# Reading edits at an antibody interface: RsfS

The target is the ribosomal silencing factor RsfS: MDYLKKESERRQEEKAQINQIVKRIYAVLDDKQAEDIKVIDISEISVLADYFVIAHGRNVSHIDALVDHVEQKLAEDGVFAKHIEKSTDRGWVLMDYSSVIVHIFSEQDRKFYELERIWADGKRIEDVSAL

The starting design is an antibody Fv, heavy chain (H:) then light chain (L:), each numbered sequentially: VH: DVQLQESGPSLVKPSQTLSLTCSVTGDSRKINFLSWIRKFPGNRLEYMGFVYKFGGPNYNPSLKSRISITRDTSKNQYYLDLNSVTTEDTATYYCANITKTYWGQGTLVTVSA VL: DIVLTQSPATLSVTPGNSVSLSCRASQSVDTRLHWYQQKSHESPRLLIKYASKLESGIPSRFSGSGSGTDFTLSINSVETEDFGMYFCQQSYESPPTFGGGTKLEIK

In silico complex, binder last:
């Protein structure tokens, strides 16, 4: 019984650390004018990650800039992506930060994939500063 | 590189569930979205849906009542279930990544009494 | 759903000649139109993405053009390995849809 309670408390502390990473990513995307930034808590529906961060850029150059700035800023804090994957047209980029998955799309690819609708059972984070 | 391979029964009776597996070998990090596509006799292709490695599926609305696409990331396998099949579901079934740069070989499924 | 109509249904050609295959969309798909080749007993192979961008490893005799509703796949100097089926596919609106195909066969 005490073991299970301690394990639950440890997971809450880990989530608090992950929340700081999400706040950092959000701040970079917002500062670099990413459009329609959404944060979804998926920790109750996926064992592979805790958060999605979804946004789009105006064009391929803007998407590339958003990716570079997120990567650079997180690297300054010692946080590195496990994997970064770009579609062949560069209209979709996935940045795998283990507990946080960042998707940066073109607007059209965002509409096509509908990621936020697919995870309607996740918890939308309306105010990232409150994390 | 990445290889995709479909497997499952080649013959299914009407009203049963068609169940297929797509196995991913090689650099599985390159597969984040896995799609199922089928080709009917007469060469018509139909997108069936996809599943996201880290989340739930997206289905073609025409199939939404009968289809389930799931995954087991520990096995690098993806699954297609199609319920209540009829002879009109006879087709070659393919799995492919979302950009369609990697395709499985395809598996012919015949629905017949 | 967006309907893609390919024409002609069958195209007979002598190797060495050039051909053009048509794909017409029921509404604008901008440039989000892709072309695939499928030979007998093989899986589809992506040739052209986004109307005109040649996929890596595809011979330069293949080219694509168009935007909006009217798209063309051109094969300059058809070779014997080019015979088979050709499909267009749109990625503008979910669900993605395919054209009915054009069969390219030897004359």

Every structure here is a computed model, and every effect on binding is a computational prediction, not a measurement.

## H:Y52Q with L:E93I

Q: The starting design is the first running best. Its modelled pose is too uncertain to say what either residue touches. H:Y52, in CDR-H2, changes from a large aromatic to the polar Q, while L:E93, in CDR-L3, swaps its negative charge for the greasy I. How does the mutant compare?

A: It is predicted to weaken binding, so the starting design remains the running best. The mutant's pose is just as unclear, so no contact explains the result, and the two edits can't be told apart.

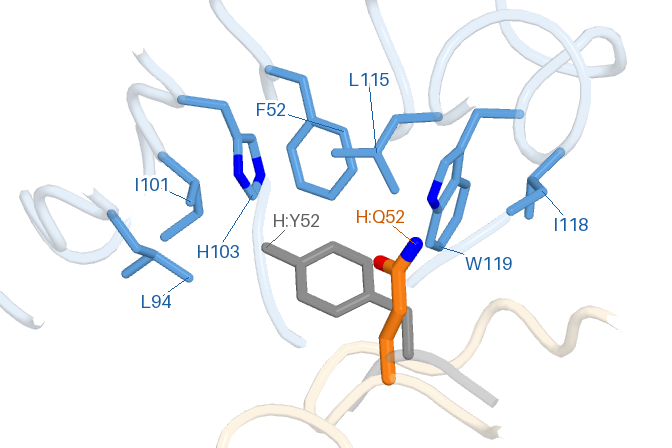
H:Y52Q near the target's F52, L94, H103 and W119, with the old side chain in gray, the new one in orange and the target's residues in blue. In every panel, a dashed line is a polar contact in that particular model; the discussion ignores those that don't recur across predictions.

## L:S91D

Q: L:S91 sits in CDR-L3, and its partners on the target are still unknown. The edit replaces a small, neutral side chain with a negatively charged one. Does the charge help?

A: Binding is predicted to weaken, and the edit is dropped. Without a trustworthy pose the contacts are silent; a cautious inference is that a charge is less welcome here than a small neutral group.

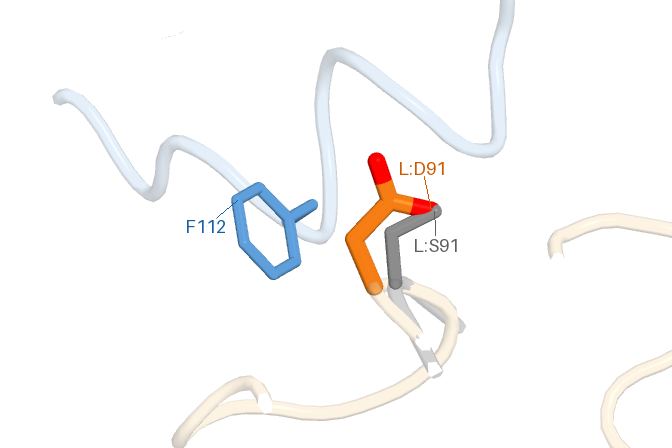
L:S91D beside the target's F112.

## L:E93Q

Q: This mutant returns to L:E93, whose contacts remain unresolved. Q keeps nearly the same size and stays polar, but carries no charge. Is the charge worth keeping?

A: The prediction is again for weaker binding, and E stays. Since both I and Q fare worse at this position, the negative charge may be useful, although I was tried only alongside another edit and no modelled contact shows what the charge would do.

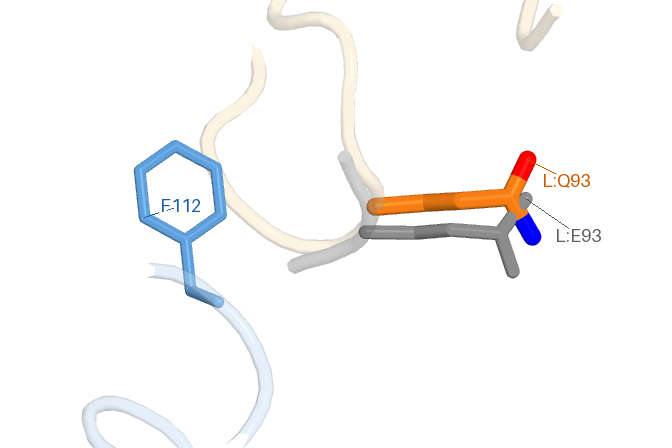
L:E93Q, drawn with the target's F112.

## H:Y52W

Q: H:Y52 changes once more, this time to the bulkier aromatic W. What Y52 touches is still unclear in the model. Would a larger ring serve better than the tyrosine?

A: No gain is computed: the mutant is predicted to weaken binding, and Y52 stays in the running best. The new residue has no reliable placement either. Extra aromatic bulk may not suit this spot, but that rests on the outcome alone.

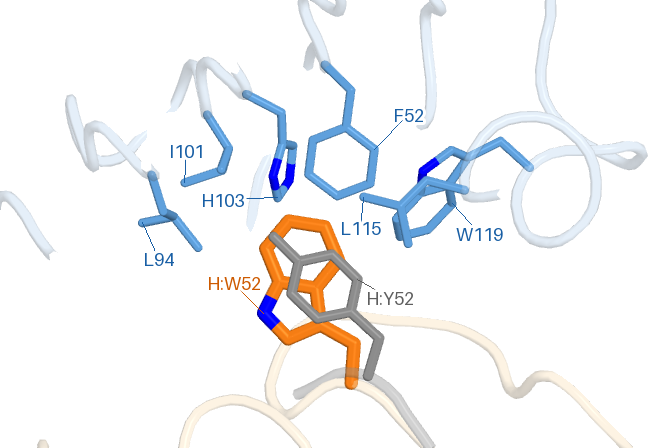
H:Y52W near the target's F52, L94, L115 and W119.

## H:N58V with L:P96D

Q: Two edits arrive together. In CDR-H2, H:N58 loses its polar amide to become V; in CDR-L3, L:P96 gives up a rigid, nonpolar ring for a charged D. Neither old residue has contacts that can be read with confidence. What happens to the pair?

A: The pair is predicted to weaken binding and is not carried forward. Its pose is unresolved as well, so the loss could come from either edit or from both.

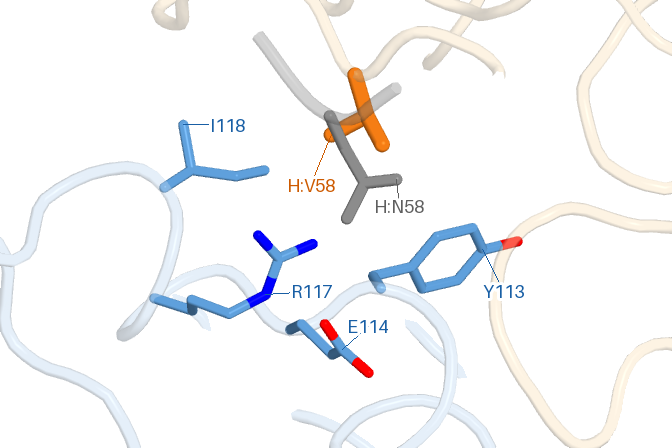
H:N58V with the target's Y113, E114, R117 and I118.

## H:F50W with L:Y92W

Q: Now two aromatic residues become tryptophan, the largest aromatic side chain: H:F50 in CDR-H2 and L:Y92 in CDR-L3. The running best still gives no dependable view of what either one touches. Is more ring surface useful at these positions?

A: This mutant is predicted to strengthen binding and becomes the running best. A readable pose also appears. H:W50 lies against the target's F112 and Y113, while L:W92 rests on Q108 and hydrogen bonds to it through its own backbone. Larger aromatic surfaces plausibly help, but the edits came together, so neither earns the credit alone.

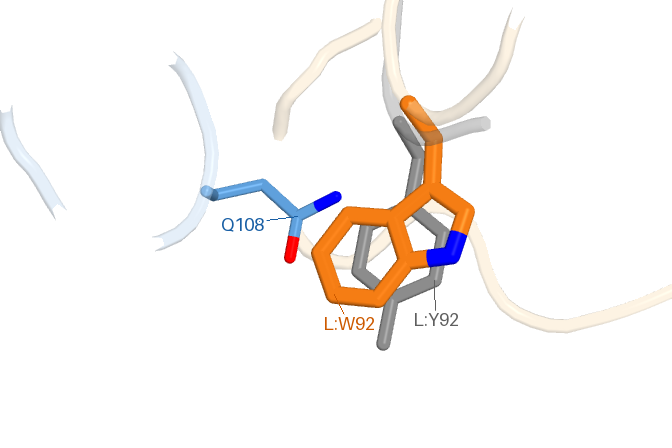
L:Y92W beside the target's Q108.

## H:W50F with L:W92F

Q: Both tryptophans now shrink to phenylalanine. H:W50 gives up its place against F112 and Y113, and L:W92 its place on Q108. Position L:92 doesn't return to its original Y, so this is not a simple reversal. Can a smaller ring do the same work?

A: Binding is predicted to weaken strongly, and both tryptophans stay. The confident pose disappears too. Lost aromatic surface is a reasonable inference, though the model can't say which position matters more.

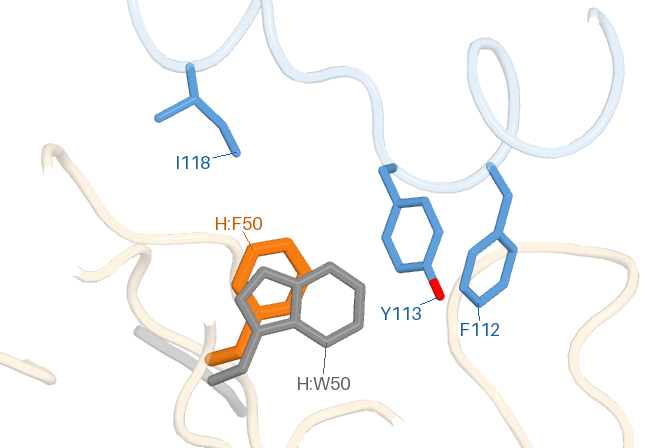
H:W50F near the target's F112, Y113 and I118.

## H:G55P with L:Y50F

Q: H:G55, in CDR-H2, only grazes the target's W119, and the edit makes it a rigid P. L:Y50, in CDR-L2, lies against D89, and F would keep its ring but remove the hydroxyl. How much do these modest-looking changes matter?

A: A great deal, by the computation: the mutant is predicted to weaken binding by a large margin, and it is set aside. No reliable pose survives to show new contacts. The stiffer backbone, the missing hydroxyl or both could be to blame.

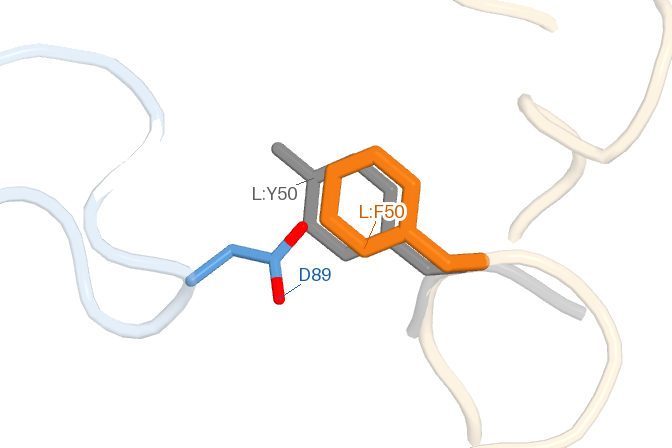
L:Y50F laid onto the earlier design's pose, with the target's D89.

## H:R29E with H:G56R

Q: H:R29, in CDR-H1, packs against the target's H83 and hydrogen bonds to it through its backbone; the edit reverses its charge to E. H:G56, in CDR-H2, lightly meets I118 and W119, and becomes the long, positive R. Do the two changes add up to a gain?

A: Binding is predicted to stay about the same, so the running best is kept. H:R56 does pick up a salt bridge with D121, a hydrogen bond to the backbone of I118, and packing on I118 and W119. H:K53 also gains a salt bridge with D96. Yet H:E29 only skims K82 and H83, and H:F54 no longer packs on L94. Gains and losses may simply cancel.

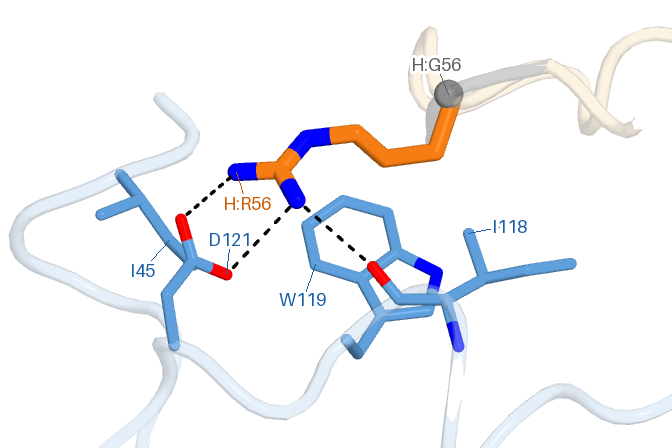
H:G56R with the target's I45, I118, W119 and D121.

## L:Y50L with L:P96V

Q: L:Y50 still lies on the target's D89, and L:P96, in CDR-L3, packs on F112. The edits turn them into L and V, both nonpolar and neither aromatic. Can plain greasy side chains take over?

A: They are predicted to weaken binding strongly, and neither edit is kept. The pose becomes unreliable, so no new contacts can be named. L can't offer tyrosine's ring or hydroxyl, which may matter beside a polar residue such as D89, but the share owed to P96V is unknown.

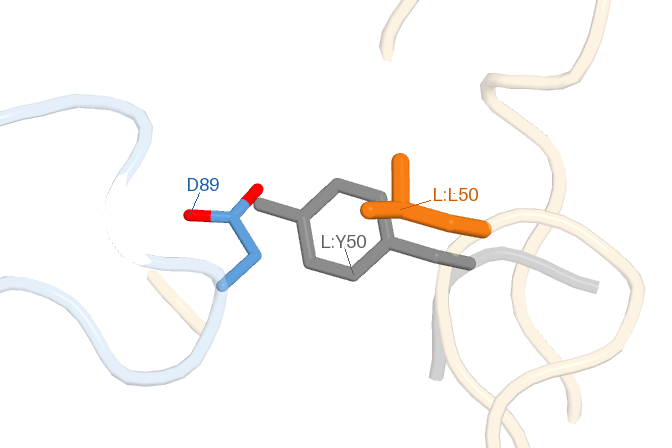
L:Y50L beside the target's D89.

## L:S94A

Q: L:S94, in CDR-L3, makes only slight contact with the target's F112 and E114. The edit removes its hydroxyl and leaves a small nonpolar methyl group. Does losing a polar group cost anything?

A: On the contrary, the mutant is predicted to strengthen binding, and it becomes the running best. L:A94 now packs properly on F112. A nonpolar side chain probably suits that aromatic neighbor better than a hydroxyl does.

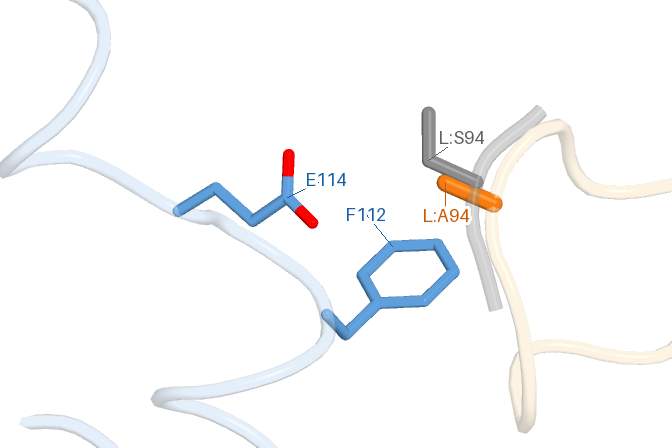
L:S94A with the target's F112 and E114.

## H:F54W with H:P57A

Q: H:F54, in CDR-H2, packs on the target's F52, L94 and I101. Nearby, H:P57 barely reaches I118. The edits enlarge the first residue to W and trim the second to A. Is there room for a bigger ring?

A: It seems so: binding is predicted to strengthen, and both edits join the running best. H:W54 keeps all three old partners, adds L48 and W119, and hydrogen bonds to S46 through its backbone, while H:A57 touches I118 as lightly as before. H:Y52 shifts from H103 to W92, I118 and the backbone of Y113, and H:F33 leaves L115. The broader nonpolar contact of W54 is a likely reason, though P57A was never tested apart.

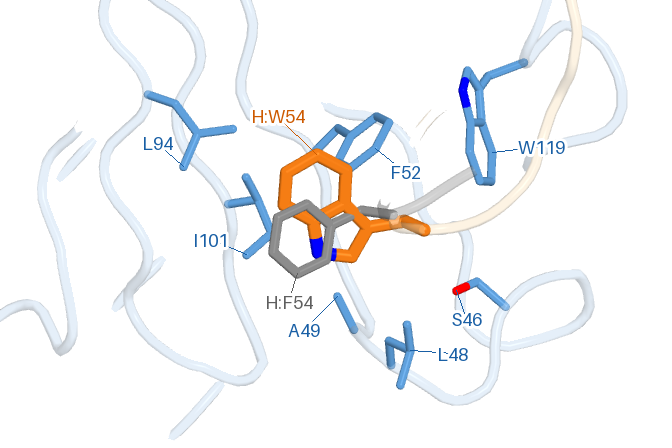
H:F54W among the target's S46, L48, F52, L94, I101 and W119.

## L:P96A

Q: L:P96 packs on the target's F112, and this time it changes alone. A is also nonpolar, but smaller. Is being nonpolar enough?

A: Apparently not. The mutant is predicted to weaken binding, and P96 remains. L:A96 makes only faint contact with F112, and a new backbone hydrogen bond from H:G55 to W119 doesn't make up the difference. The smaller side chain likely covers too little of the aromatic ring.

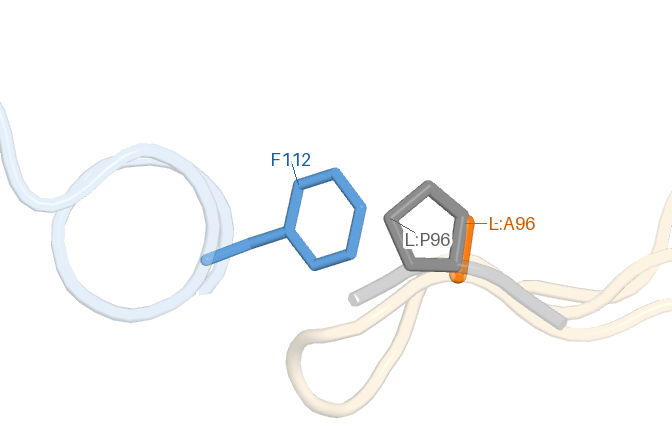
L:P96A beside the target's F112.

## H:Y52D

Q: In the running best, H:Y52 packs on the target's W92, L115 and I118, and its side chain hydrogen bonds to the backbone of Y113. The edit to D would trade all this for a short, negatively charged side chain. Can that possibly pay?

A: It is predicted to strengthen binding, and D52 enters the running best. The new residue hydrogen bonds to W119 and packs on it. Elsewhere, H:I98 gains Y113 and L:Y50 gains T88, including a hydrogen bond to its backbone. Against that, H:K30 loses E85, H:N32 loses W92 and H:F33 loses Y113. The bond to W119 may help, but the contacts don't fully explain the gain. Polarity alone can't be the answer, since Q also fared worse here, albeit with a partner edit and in an earlier design.

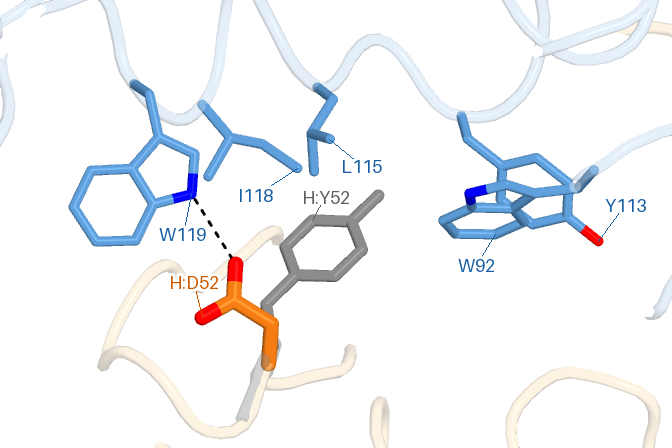
H:Y52D with the target's W92, Y113, L115, I118 and W119.

## L:Y50I

Q: L:Y50 now packs on the target's T88 and D89, and its side chain hydrogen bonds to the backbone of T88. I is nonpolar and has no ring. What becomes of this corner?

A: The mutant is predicted to weaken binding, so Y50 stays. L:I50 still packs on D89 but gives up T88. L:R32 gains a salt bridge with D89 just as L:K53 loses its own, and L:K49 moves onto T88. The likely cost is the hydrogen bond, which isoleucine's side chain can't make.

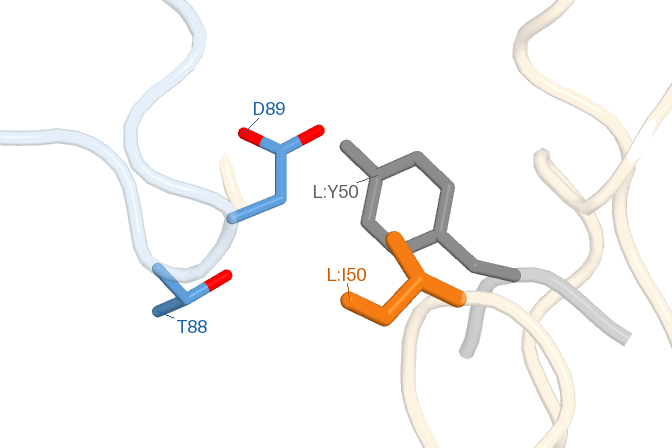
L:Y50I with the target's T88 and D89.

## H:T99E

Q: H:T99, in CDR-H3, scarcely meets the target's S87 and T88. E is longer and charged, so it could reach further. Do more contacts here mean a better design?

A: Not in this case: binding is predicted to weaken, and the edit is rejected. H:E99 packs on S87 and hydrogen bonds to T88, both to its side chain and to its backbone. But L:Y50 loses its own hydrogen bond and packing at T88. The newcomer may be displacing a partner that was already doing the job.

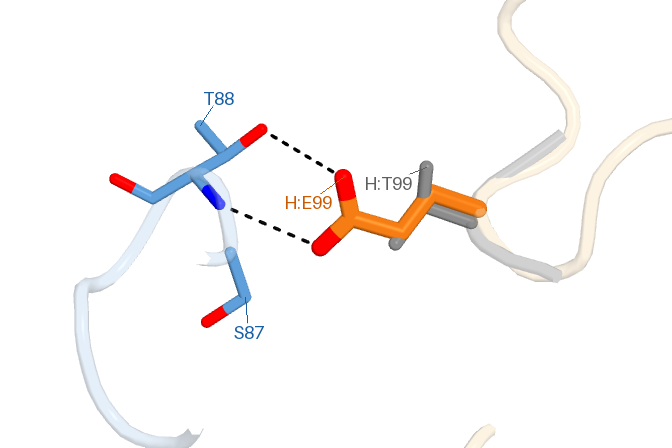
H:T99E beside the target's S87 and T88.

## The best design

The best design overall is the mutant that added H:Y52D. It also carries H:F50W, L:Y92W, L:S94A, H:F54W and H:P57A, and is predicted to bind far more strongly than the starting design. Its modelled interface earns moderate confidence.

The final sequences, heavy then light: VH: DVQLQESGPSLVKPSQTLSLTCSVTGDSRKINFLSWIRKFPGNRLEYMGWVDKWGGANYNPSLKSRISITRDTSKNQYYLDLNSVTTEDTATYYCANITKTYWGQGTLVTVSA VL: DIVLTQSPATLSVTPGNSVSLSCRASQSVDTRLHWYQQKSHESPRLLIKYASKLESGIPSRFSGSGSGTDFTLSINSVETEDFGMYFCQQSWEAPPTFGGGTKLEIK

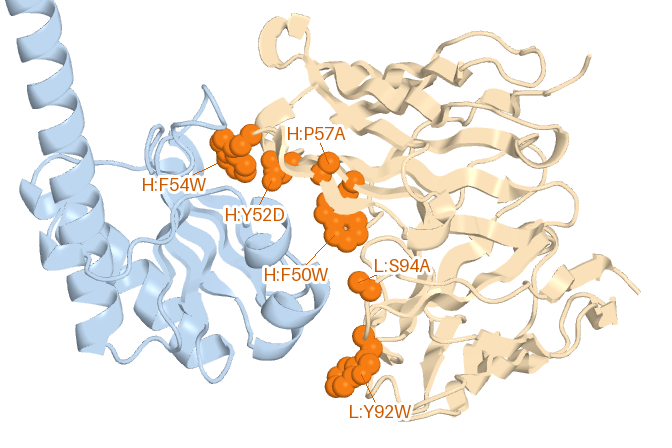
The whole final complex, with the target in pale blue, the binder in pale orange and the side chains that differ from the start as orange spheres.

## What this target wants from a binder

The predictions favor a broad aromatic side chain at H:54, where W covers the target's L48, F52, L94, I101 and W119. That gain was seen only together with P57A. At H:52 they favor D, which meets W119, over Y; W and Q fared worse there in earlier designs.

Around the target's F112, they favor compact, mostly nonpolar residues: A at L:94, P at L:96 and the original S at L:91. Shrinking P96 to A is predicted to cost binding, and replacements with D or V also did badly, though each came with another edit. W at L:92 suits Q108, and W at H:50 came with it; the two were only ever changed together, and H:W50 has no listed contact in the final model, so its role is less certain.

At T88 and D89, Y at L:50 is the side chain to keep: F, L and I all fared worse, with only I tested alone. Crowding this corner from H:99 with E is also disfavored. Charge can still be useful when matched: in the final model H:K53 pairs with the target's D96, L:R32 with D109 and L:K53 with D89, although none of these three was itself varied.

The broader lesson is to match each side chain to its neighbors, and to check what an edit displaces as well as what it gains.